# Mutating a nanobody against an Acinetobacter TusA protein

The target is a sulfurtransferase TusA family protein from Acinetobacter.

Target sequence: MIHPHHIVDARQQPCPMPILMLKRALKSLAKGQIILVQSTDPHSQQDLTHFCQVQGLTIHHSEVQHDEFYYYIES

Starting nanobody, numbered sequentially along the chain: QVQLVESGGGLVQAGGSLRLACIASGRNEIRDYIAWFRQAPGKEREFVAAIEVNEYTIYYGESVKGRFTISRDNAKNTVYLQMNRLKPEDTAVYFCAAFQMFNHSPEHNFRDQFWGQGTQVTVSS

A model of the two together, with the target as the first chain:
């Protein structure tokens, strides 16, 4: 399992809150750190993928467990 | 606990303006975001605007950029949504919401959501 430097727990948060929470977390992190974003909104996959592409961020790993979505993103 | 009360909704002609207010009680605790959402009959809830409480960073939904302005008055524990150049498509119930998250460590995240009762905005053509 990848050990994240920071966790953004956005489960039960409506879109676009997972993106906004990720944006806030990124302001305080050095480049190259791993952030785990947790969400339950199925729109989050498309939204986070698009956001990461526009911002030049890498999603190293993503998975789905029991309708929860996990994204490991390098800042 | 946070309690949110919206006001300022009403009927307005297309091209007109309204200002909504969201009054929060219990805001002595740290709050991460105050946001406005809206929902028209038969549609999914849509994000309108958010303000990051401590950094005053502001976010707008694409459909309202350039027309709506969110602002905060710390002295009154109030967040405003100034809505200009209103269109019939802006007709909806507008909800104020507060989001509070505690990121003390990777294993300690507490998430609270608080929602107001909503205020109706009706824009006639």
């Amino acid at each position: 399992m990848i050990h994240p430097h920071h966790i953004v727990d956005a489960r039960q948060q409506p879109c676009p809150m997972p993106i906004l929470m990720l944006k806030r977390a990124l302001k305080s992190l050095a480049k190259g750190q791993i952030i785990l974003v947790q969400s339950t909104d199925p729109h989050s996959q498309q939204d986070l993928t698009h956001f990461c592409q526009v911002q030049g961020l890498t999603i190293h790993h993503s998975e789905v467990q029991h309708d929860e979505f996990y994204y490991y993103i390098e800042s | 606990q946070v309690q949110l009360v919206e006001s300022g909704g009403g009927l307005v002609q297309a091209g007109g303006s309204l200002r909504l207010a969201c009054i929060a009680s219990g805001r002595n605790e740290i709050r991460d975001y105050i946001a406005w959402f809206r929902q028209a009959p038969g549609k999914e809830r849509e994000f309108v605007a958010a303000i990051e409480v401590n950094e005053y960073t502001i976010y707008y939904g694409e459909s309202v950029k350039g027309r709506f302005t969110i602002s905060r008055d710390n002295a009154k524990n109030t967040v405003y949504l100034q809505m200009n150049r209103l269109k019939p498509e802006d007709t909806a119930v507008y909800f104020c919401a507060a989001f509070q998250m505690f990121n003390h460590s990777p294993e300690h995240n507490f998430r609270d959501q608080f929602w107001g009762q909503g205020t109706q905005v009706t824009v006639s053509s």

All structures and binding effects described here are computed, and none has been measured.

## 1. Tyr59Glu/Phe99Leu

The binder's Tyr59 (CDR2) lies against target Leu20 and Lys23, and its Phe99 (CDR3) against target Pro14 and Met17. Can both rings be replaced?

Result: Predicted affinity falls, and the starting design remains the parent. No reliable pose emerges, so lost nonpolar surface is only a possible cause.

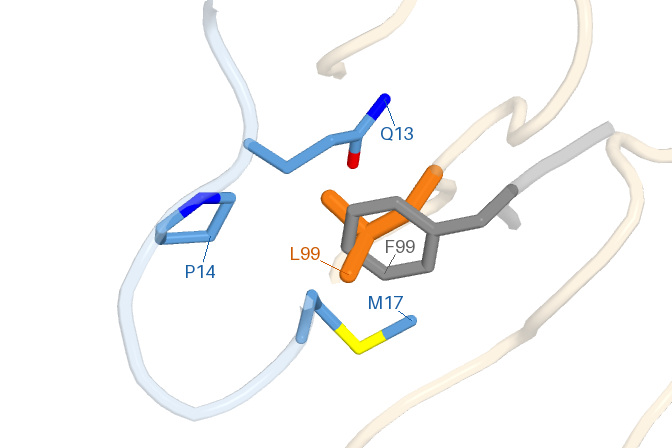
Phe99Leu near target Gln13, Pro14 and Met17, with the old side chain gray, the new one orange and target residues blue. Throughout, dashed lines are the polar contacts of just the one model drawn; only those that persist from model to model count as bonds in the text.

## 2. Phe110Leu/Arg111Phe

In CDR3, Phe110 has no stable contact. Arg111 forms a salt bridge with target Asp9 and hydrogen-bonds to the backbone of the like-charged target Arg11. What happens without its charge?

Result: Predicted affinity rises sharply, and this mutant becomes the parent. Leu110 meets target Asp9, while Phe111 covers Met21 and Arg24 and bonds to Gln13 through its backbone. Nonpolar burial and relief of repulsion may outweigh the lost salt bridge.

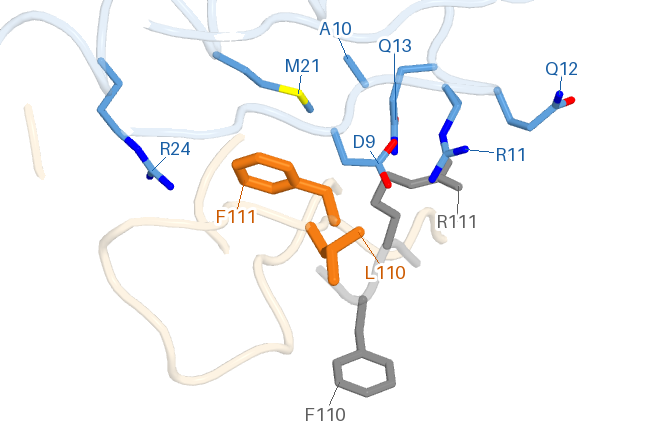
Arg111Phe and Phe110Leu near target Asp9, Arg11, Gln13, Met21 and Arg24.

## 3. Tyr59Met/Phe99Met/Asn109Tyr/Phe111Leu

Tyr59, Phe99 and Phe111 cover target Leu20, Met17 and Met21, while Asn109 hydrogen-bonds to target His6. Can aliphatic chains replace the three rings while position 109 gains one?

Result: The mutant is predicted to bind far worse. Met99 keeps only target Met17, Leu111 loses Arg24 and Met59 moves to Pro16. Tyr109 reaches target Val8 and Ala25, apparently without compensating.

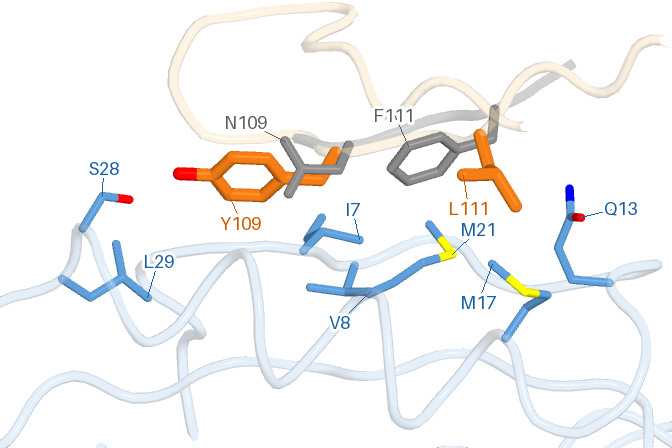
Asn109Tyr and Phe111Leu near target Val8, Gln13, Met17 and Met21.

## 4. Asp32Tyr/Gln113Ile

Asp32 (CDR1) pairs with target Arg24, and Gln113 (CDR3) hydrogen-bonds to target Gln12 and Gln13. Are these polar links dispensable?

Result: The change is predicted to be very damaging. Losing both links may be responsible, but there is no trustworthy pose to check.

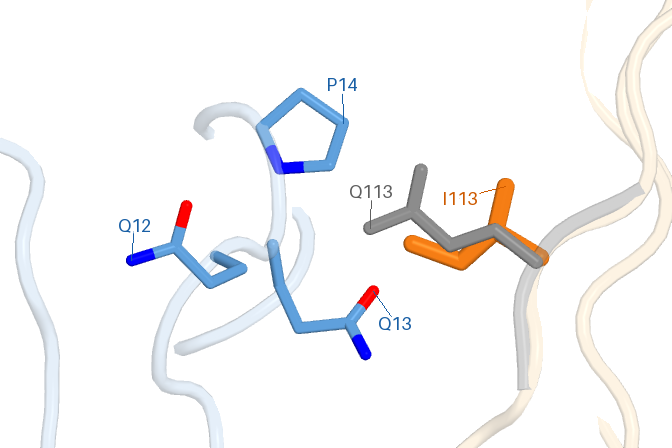
Gln113Ile laid onto the parent's pose, near target Gln12, Gln13 and Pro14.

## 5. Tyr33Asn/Asn109Tyr/Phe111Tyr/Gln113Gly

Tyr33 (CDR1) spans target Met17, Leu20, Met21 and Arg24. Asn109, Phe111 and Gln113 touch target His6, Met21 and Gln13, respectively. How does remodelling all four fare?

Result: Predicted affinity is much lower, and the complex cannot be modelled confidently. Polar groups at 33 and 111 may suit the methionine-rich surface poorly.

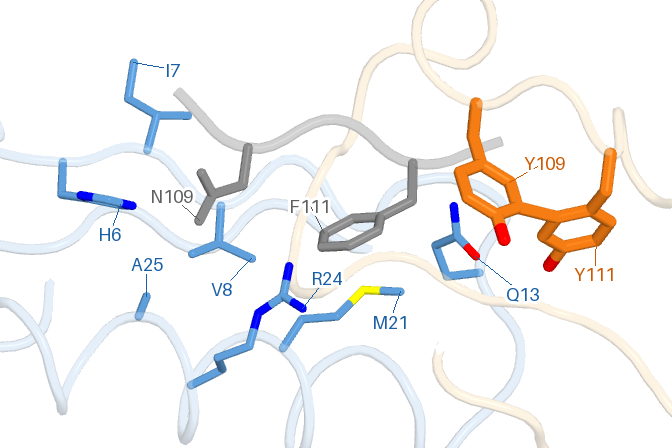
Asn109Tyr and Phe111Tyr laid onto the parent's pose, near target His6, Met21 and Arg24.

## 6. Ala50Gly/Glu52Thr/Tyr59Ser/Leu110Thr

In CDR2, Ala50 grazes target Leu20, Tyr59 rests on it and Glu52 meets target Arg24. Leu110 touches target Asp9. Will smaller residues serve?

Result: This mutant is far inferior by the score. Thr110 adds hydrogen bonds to target Asp9 and Gln13, but all three CDR2 positions lose contact, probably the greater effect.

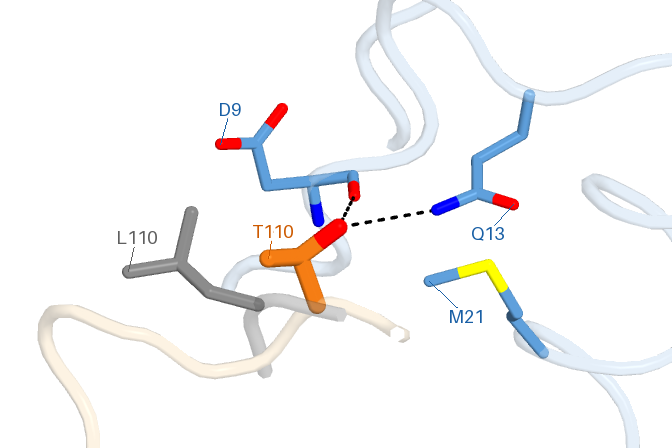
Leu110Thr near target Asp9, Gln13 and Met21.

## 7. Phe99Tyr/Met101Phe

In CDR3, Phe99 covers target Pro14, Met17 and Met21, and Met101 brushes target Arg24. What do a hydroxyl and an extra ring bring?

Result: The pair is predicted to be tolerated, with no clear gain, so the parent stays. The pose shifts, Tyr99 hydrogen-bonds to target Gln13, and Phe101 reaches Arg24, Ala25 and Ser28. The binder's Tyr33 leaves both target methionines, perhaps cancelling the benefit.

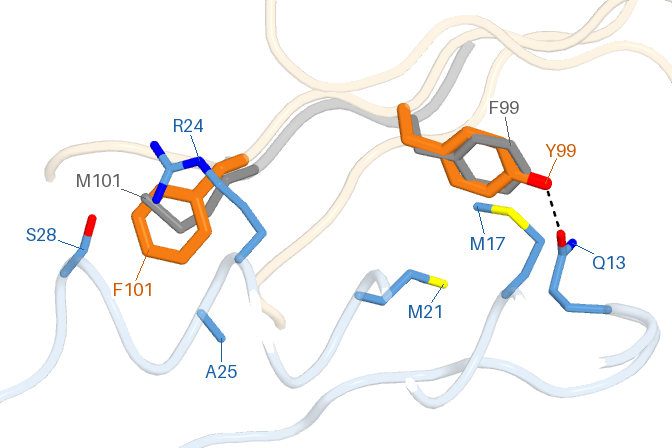
Phe99Tyr and Met101Phe near target Gln13, Met21, Arg24 and Ser28, with the parent laid onto the new pose.

## 8. Tyr33Ser/Thr57Ser/Leu110Tyr/Phe111Leu

Tyr33 and Phe111 share target Met21 and Arg24, Thr57 (CDR2) skims target Lys27, and Leu110 meets target Asp9. Can a ring at 110 replace those at 33 and 111?

Result: Predicted affinity falls steeply. Ser33 and Tyr110 make only slight contact, Ser57 makes none, and Leu111 loses target Arg24. The target helix is probably left too exposed.

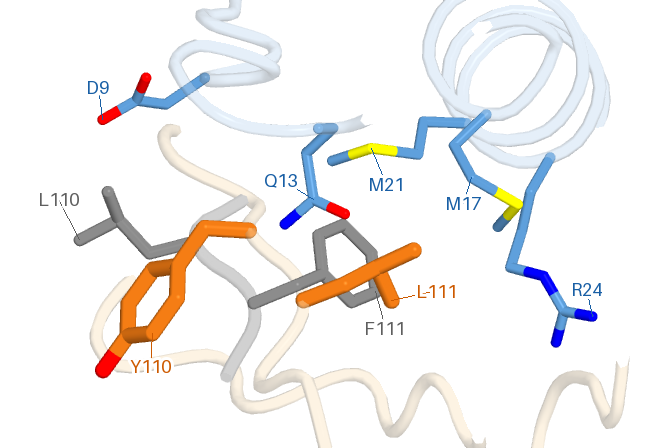
Phe111Leu and Leu110Tyr near target Asp9, Met21 and Arg24.

## 9. Asp32Glu/Tyr59Arg/Phe99Leu/Phe111Ile

Asp32 pairs with target Arg24, while Tyr59, Phe99 and Phe111 cover target Leu20, Met17 and Met21. What follows from lengthening the acid and replacing the rings?

Result: Predicted binding is far worse, with no dependable pose. The smaller residues may cover less, and Arg59 could repel target Lys23.

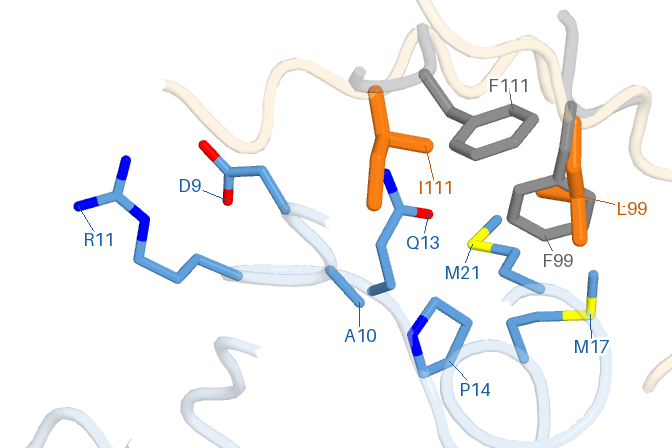
Phe111Ile and Phe99Leu laid onto the parent's pose, near target Pro14, Met17 and Met21.

## 10. Asn103Val/Asn109Ile

In CDR3, Asn103 has no lasting contact. Asn109 bonds to target His6 and pairs its backbone with target Ile7 and Asp9. Must these positions be polar?

Result: Predicted affinity is about level, and the parent is kept. Val103 stays free, while Ile109 retains the backbone pairing and trades target His6 for Val8 and Leu29. The pairing evidently needs no asparagine.

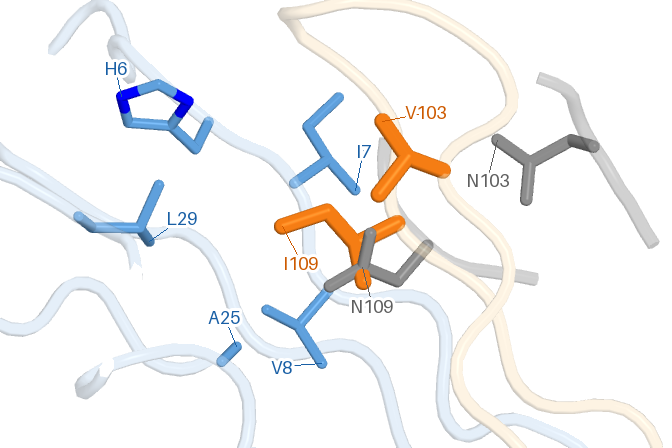
Asn109Ile and Asn103Val near target His6, Ile7, Val8 and Leu29.

## 11. Pro106Ile/Leu110Ile

The backbone of Pro106 (CDR3) bonds to target His6, and Leu110 touches target Asp9. How does isoleucine fit at each?

Result: Both mutations together are predicted to be tolerated, but are not adopted. Each isoleucine only grazes the same partner, suggesting that the original contacts contribute little.

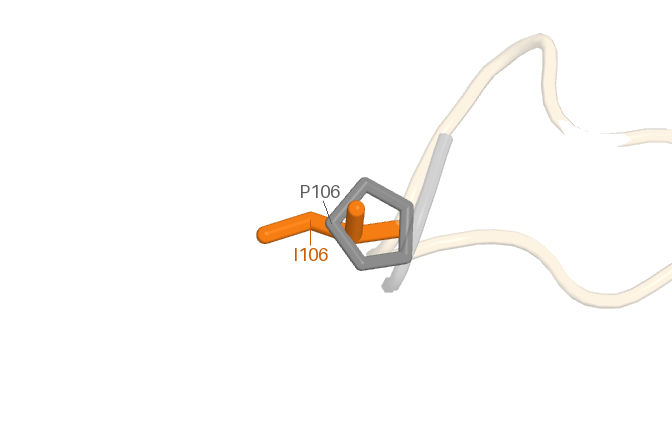
Pro106Ile, with no target residue close enough to be drawn.

## 12. Ala50Phe/Gln113Leu

Ala50 sits just within reach of target Leu20, and Gln113 bonds to target Gln12 and Gln13. Is there room for more hydrophobic bulk?

Result: Predicted affinity drops greatly. Phe50 may crowd the interface, though the pose is too uncertain to tell.

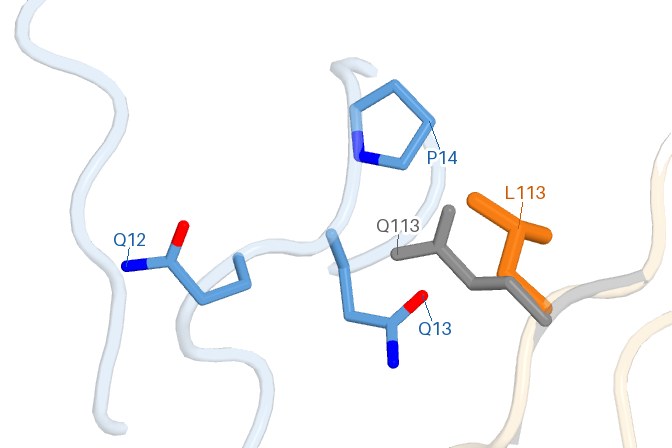
Gln113Leu laid onto the parent's pose, near target Gln12, Gln13 and Pro14.

## 13. Asp32Tyr/Tyr33Leu/Asn109Tyr/Leu110Asn

Asp32 and Tyr33 hold the target helix around Arg24, while Asn109 and Leu110 touch target His6 and Asp9. What if both pairs change?

Result: The mutant is greatly inferior by the score. Tyr32 meets target Arg24 without a salt bridge, Leu33 only skims Met17 and Leu20, Tyr109 loses His6, and Asn110 keeps Asp9. Uncompensated losses along the helix are a plausible cause.

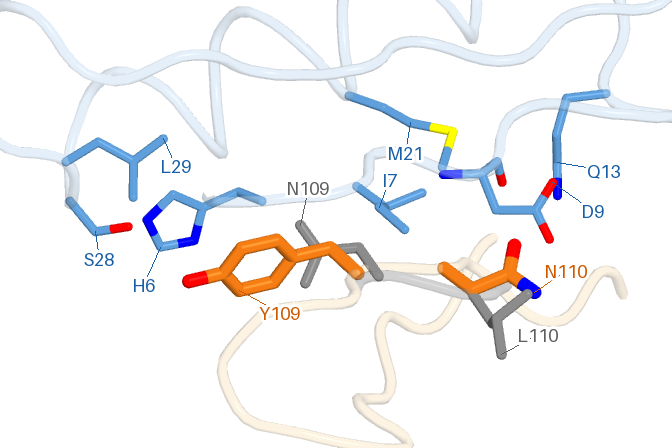
Asn109Tyr and Leu110Asn near target His6, Ile7 and Asp9.

## 14. Tyr33Leu/Val53Asp/Phe99Tyr/Gln113Ile

Tyr33 and Phe99 share target Met17 and Met21, Val53 (CDR2) has no stable partner, and Gln113 bonds to target Gln12 and Gln13. How does a new acid combine with three previously tried mutations?

Result: Predicted affinity is higher, and this mutant becomes the parent. In a shifted pose, Asp53 forms a salt bridge with target Lys27, Tyr99 bonds to Gln13, Leu33 rests on Met17 and Leu20, and Ile113 makes only light contact. The binder's Glu52 gains target Lys23, while its Asp32 loses the Arg24 salt bridge.

Leu33 and Ile113 both appeared in inferior mutants, so context seems to matter, and no single mutation can take the credit.

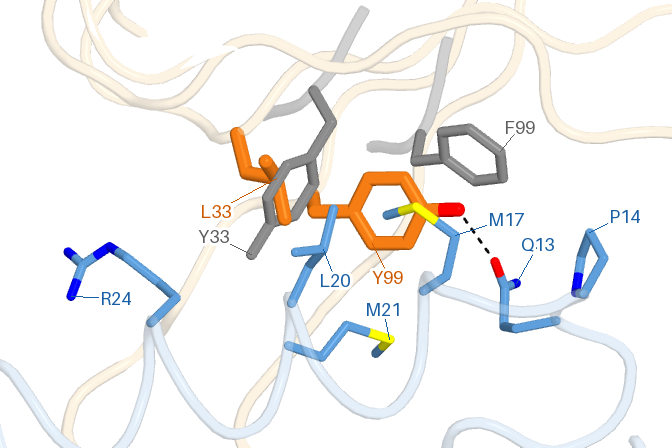
Tyr33Leu and Phe99Tyr near target Gln13, Met17, Leu20 and Met21.

## 15. Asn109Met/Phe111Leu

Asn109 now lies against target Ile7, and Phe111 against target Val8, Met21 and Arg24. Can aliphatic side chains do the same work?

Result: The mutant is predicted to bind much worse. Met109 adds target Asp9, but Leu111 keeps only Met21. Leucine probably cannot fill the ring's space.

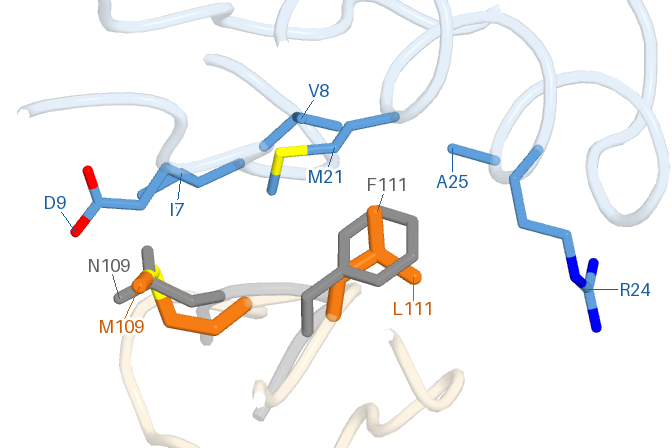
Phe111Leu and Asn109Met near target Ile7, Val8, Met21 and Arg24.

## 16. Tyr59Lys/Tyr99Asn/Ser105Thr/Leu110Ala

Tyr59 touches target Leu20 and Lys23, and Tyr99 touches target Gln13, Met17 and Met21. In CDR3, Ser105 brushes target His5 and Leu110 meets target His6 and Ile7. Can the interface manage with less nonpolar surface?

Result: These mutations are predicted to be severely damaging, and no credible pose remains. Asn99 may leave the target methionines uncovered, and Lys59 could repel target Lys23.

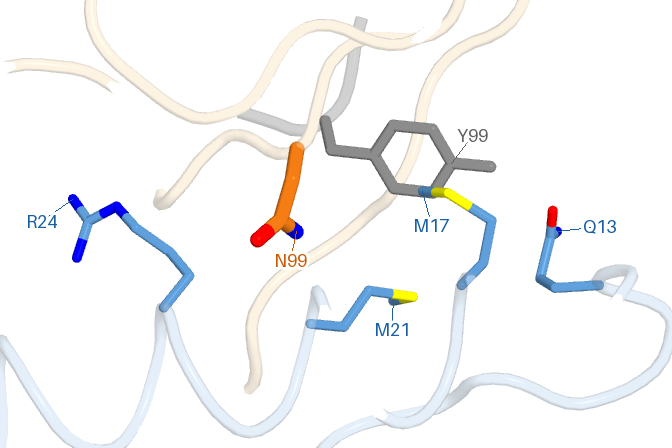
Tyr99Asn near target Gln13, Met17 and Met21.

## 17. Ala35Val/Asp53Gly/Tyr99Ile/Phe111Leu

Ala35 (CDR1) touches target Met17, Asp53 pairs with target Lys27, and Tyr99 and Phe111 share target Met21. Is aliphatic contact enough?

Result: Predicted affinity is far lower. Val35 keeps target Met17, but Gly53 loses the salt bridge, Ile99 the Gln13 bond, and Leu111 both Val8 and Arg24. These losses probably add up.

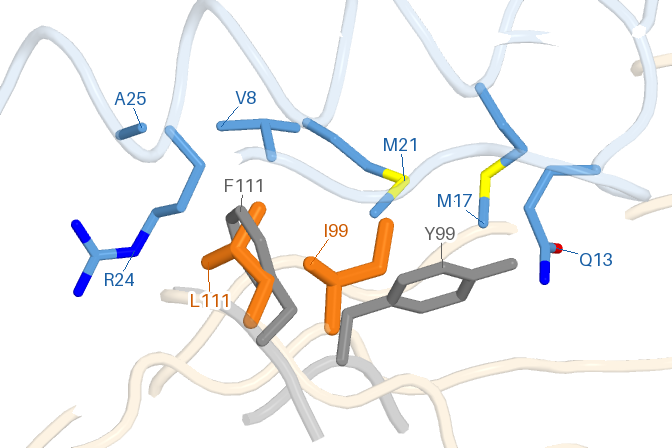
Phe111Leu and Tyr99Ile near target Val8, Gln13, Met21 and Arg24.

## 18. Leu33Ile/Tyr99Leu/Asn109Asp/Phe111Val

Leu33, Tyr99 and Phe111 cover the target helix from Met17 to Arg24, and Asn109 touches target Ile7. What do branched residues and an acid offer?

Result: Predicted affinity falls markedly. Ile33 moves to target Arg24, and Leu99 and Val111 still touch the helix but lose Gln13 and Val8. Asp109 sits near target Asp9, where repulsion is likely.

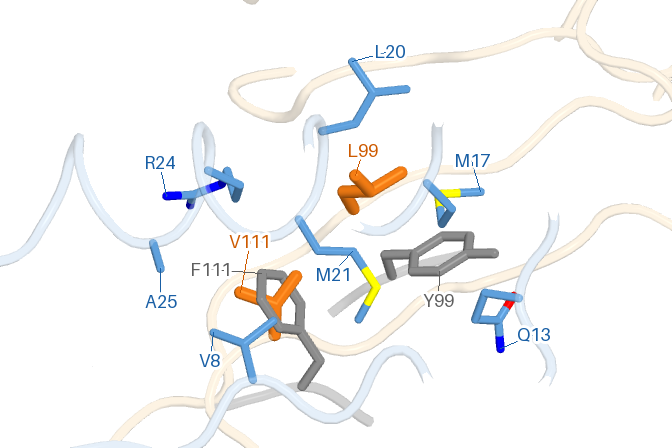
Tyr99Leu and Phe111Val near target Val8, Gln13, Met21 and Arg24.

## 19. Tyr59Asn/Met101Asp/Ser105Ile/Glu107Phe

Tyr59 touches target Leu20 and Lys23, and Met101 lies along target Arg24, Ala25 and Ser28. In CDR3, Ser105 and Glu107 graze target His5. What if polar and nonpolar character are redistributed?

Result: Predicted binding is far worse. The pose shifts and Phe107 meets target His6 and Ile7, but Asp101 and Ile105 touch nothing consistently. Asn59 loses target Lys23 and Asp53 loses Lys27, suggesting a loosened hold on the helix.

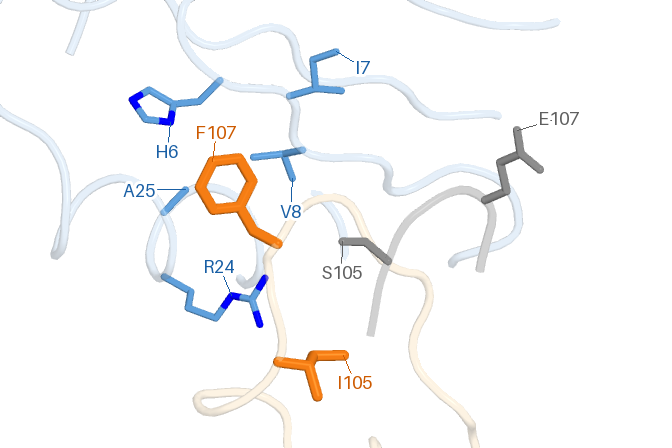
Glu107Phe and Ser105Ile near target His6, Ile7 and Val8, with the parent laid onto the new pose.

## What the target wants

The best design is mutant 14, which carries Tyr33Leu/Val53Asp/Phe99Tyr/Phe110Leu/Arg111Phe/Gln113Ile. It is predicted to bind far better than the start, with a confidently modelled interface.

Final sequence: QVQLVESGGGLVQAGGSLRLACIASGRNEIRDLIAWFRQAPGKEREFVAAIEDNEYTIYYGESVKGRFTISRDNAKNTVYLQMNRLKPEDTAVYFCAAYQMFNHSPEHNLFDIFWGQGTQVTVSS

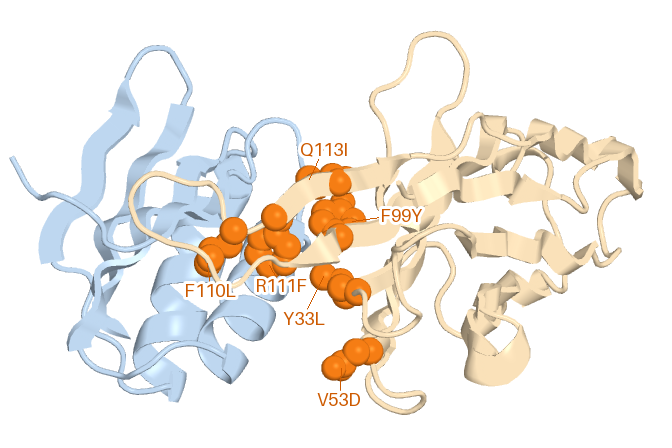
The final complex, with the target pale blue, the binder pale orange and side chains that differ from the start as orange spheres.

The predictions favor nonpolar cover for target Met17, Leu20 and Met21, chiefly from aromatic rings: Phe111, Tyr or Phe at 99, and Tyr59. The binder's Leu33, Ala35 and framework Phe37 and Phe47 complete that cover, and Met101 extends it along the helix. They also favor acids at 52 and 53 facing target Lys23 and Lys27, and a CDR3 backbone able to pair with the target strand at Ile7.

They disfavor replacing the rings at 59, 99 and 111 with non-aromatic residues, and placing like charges near target Asp9 or Lys23. Because mutations always came in groups, these preferences remain inferences.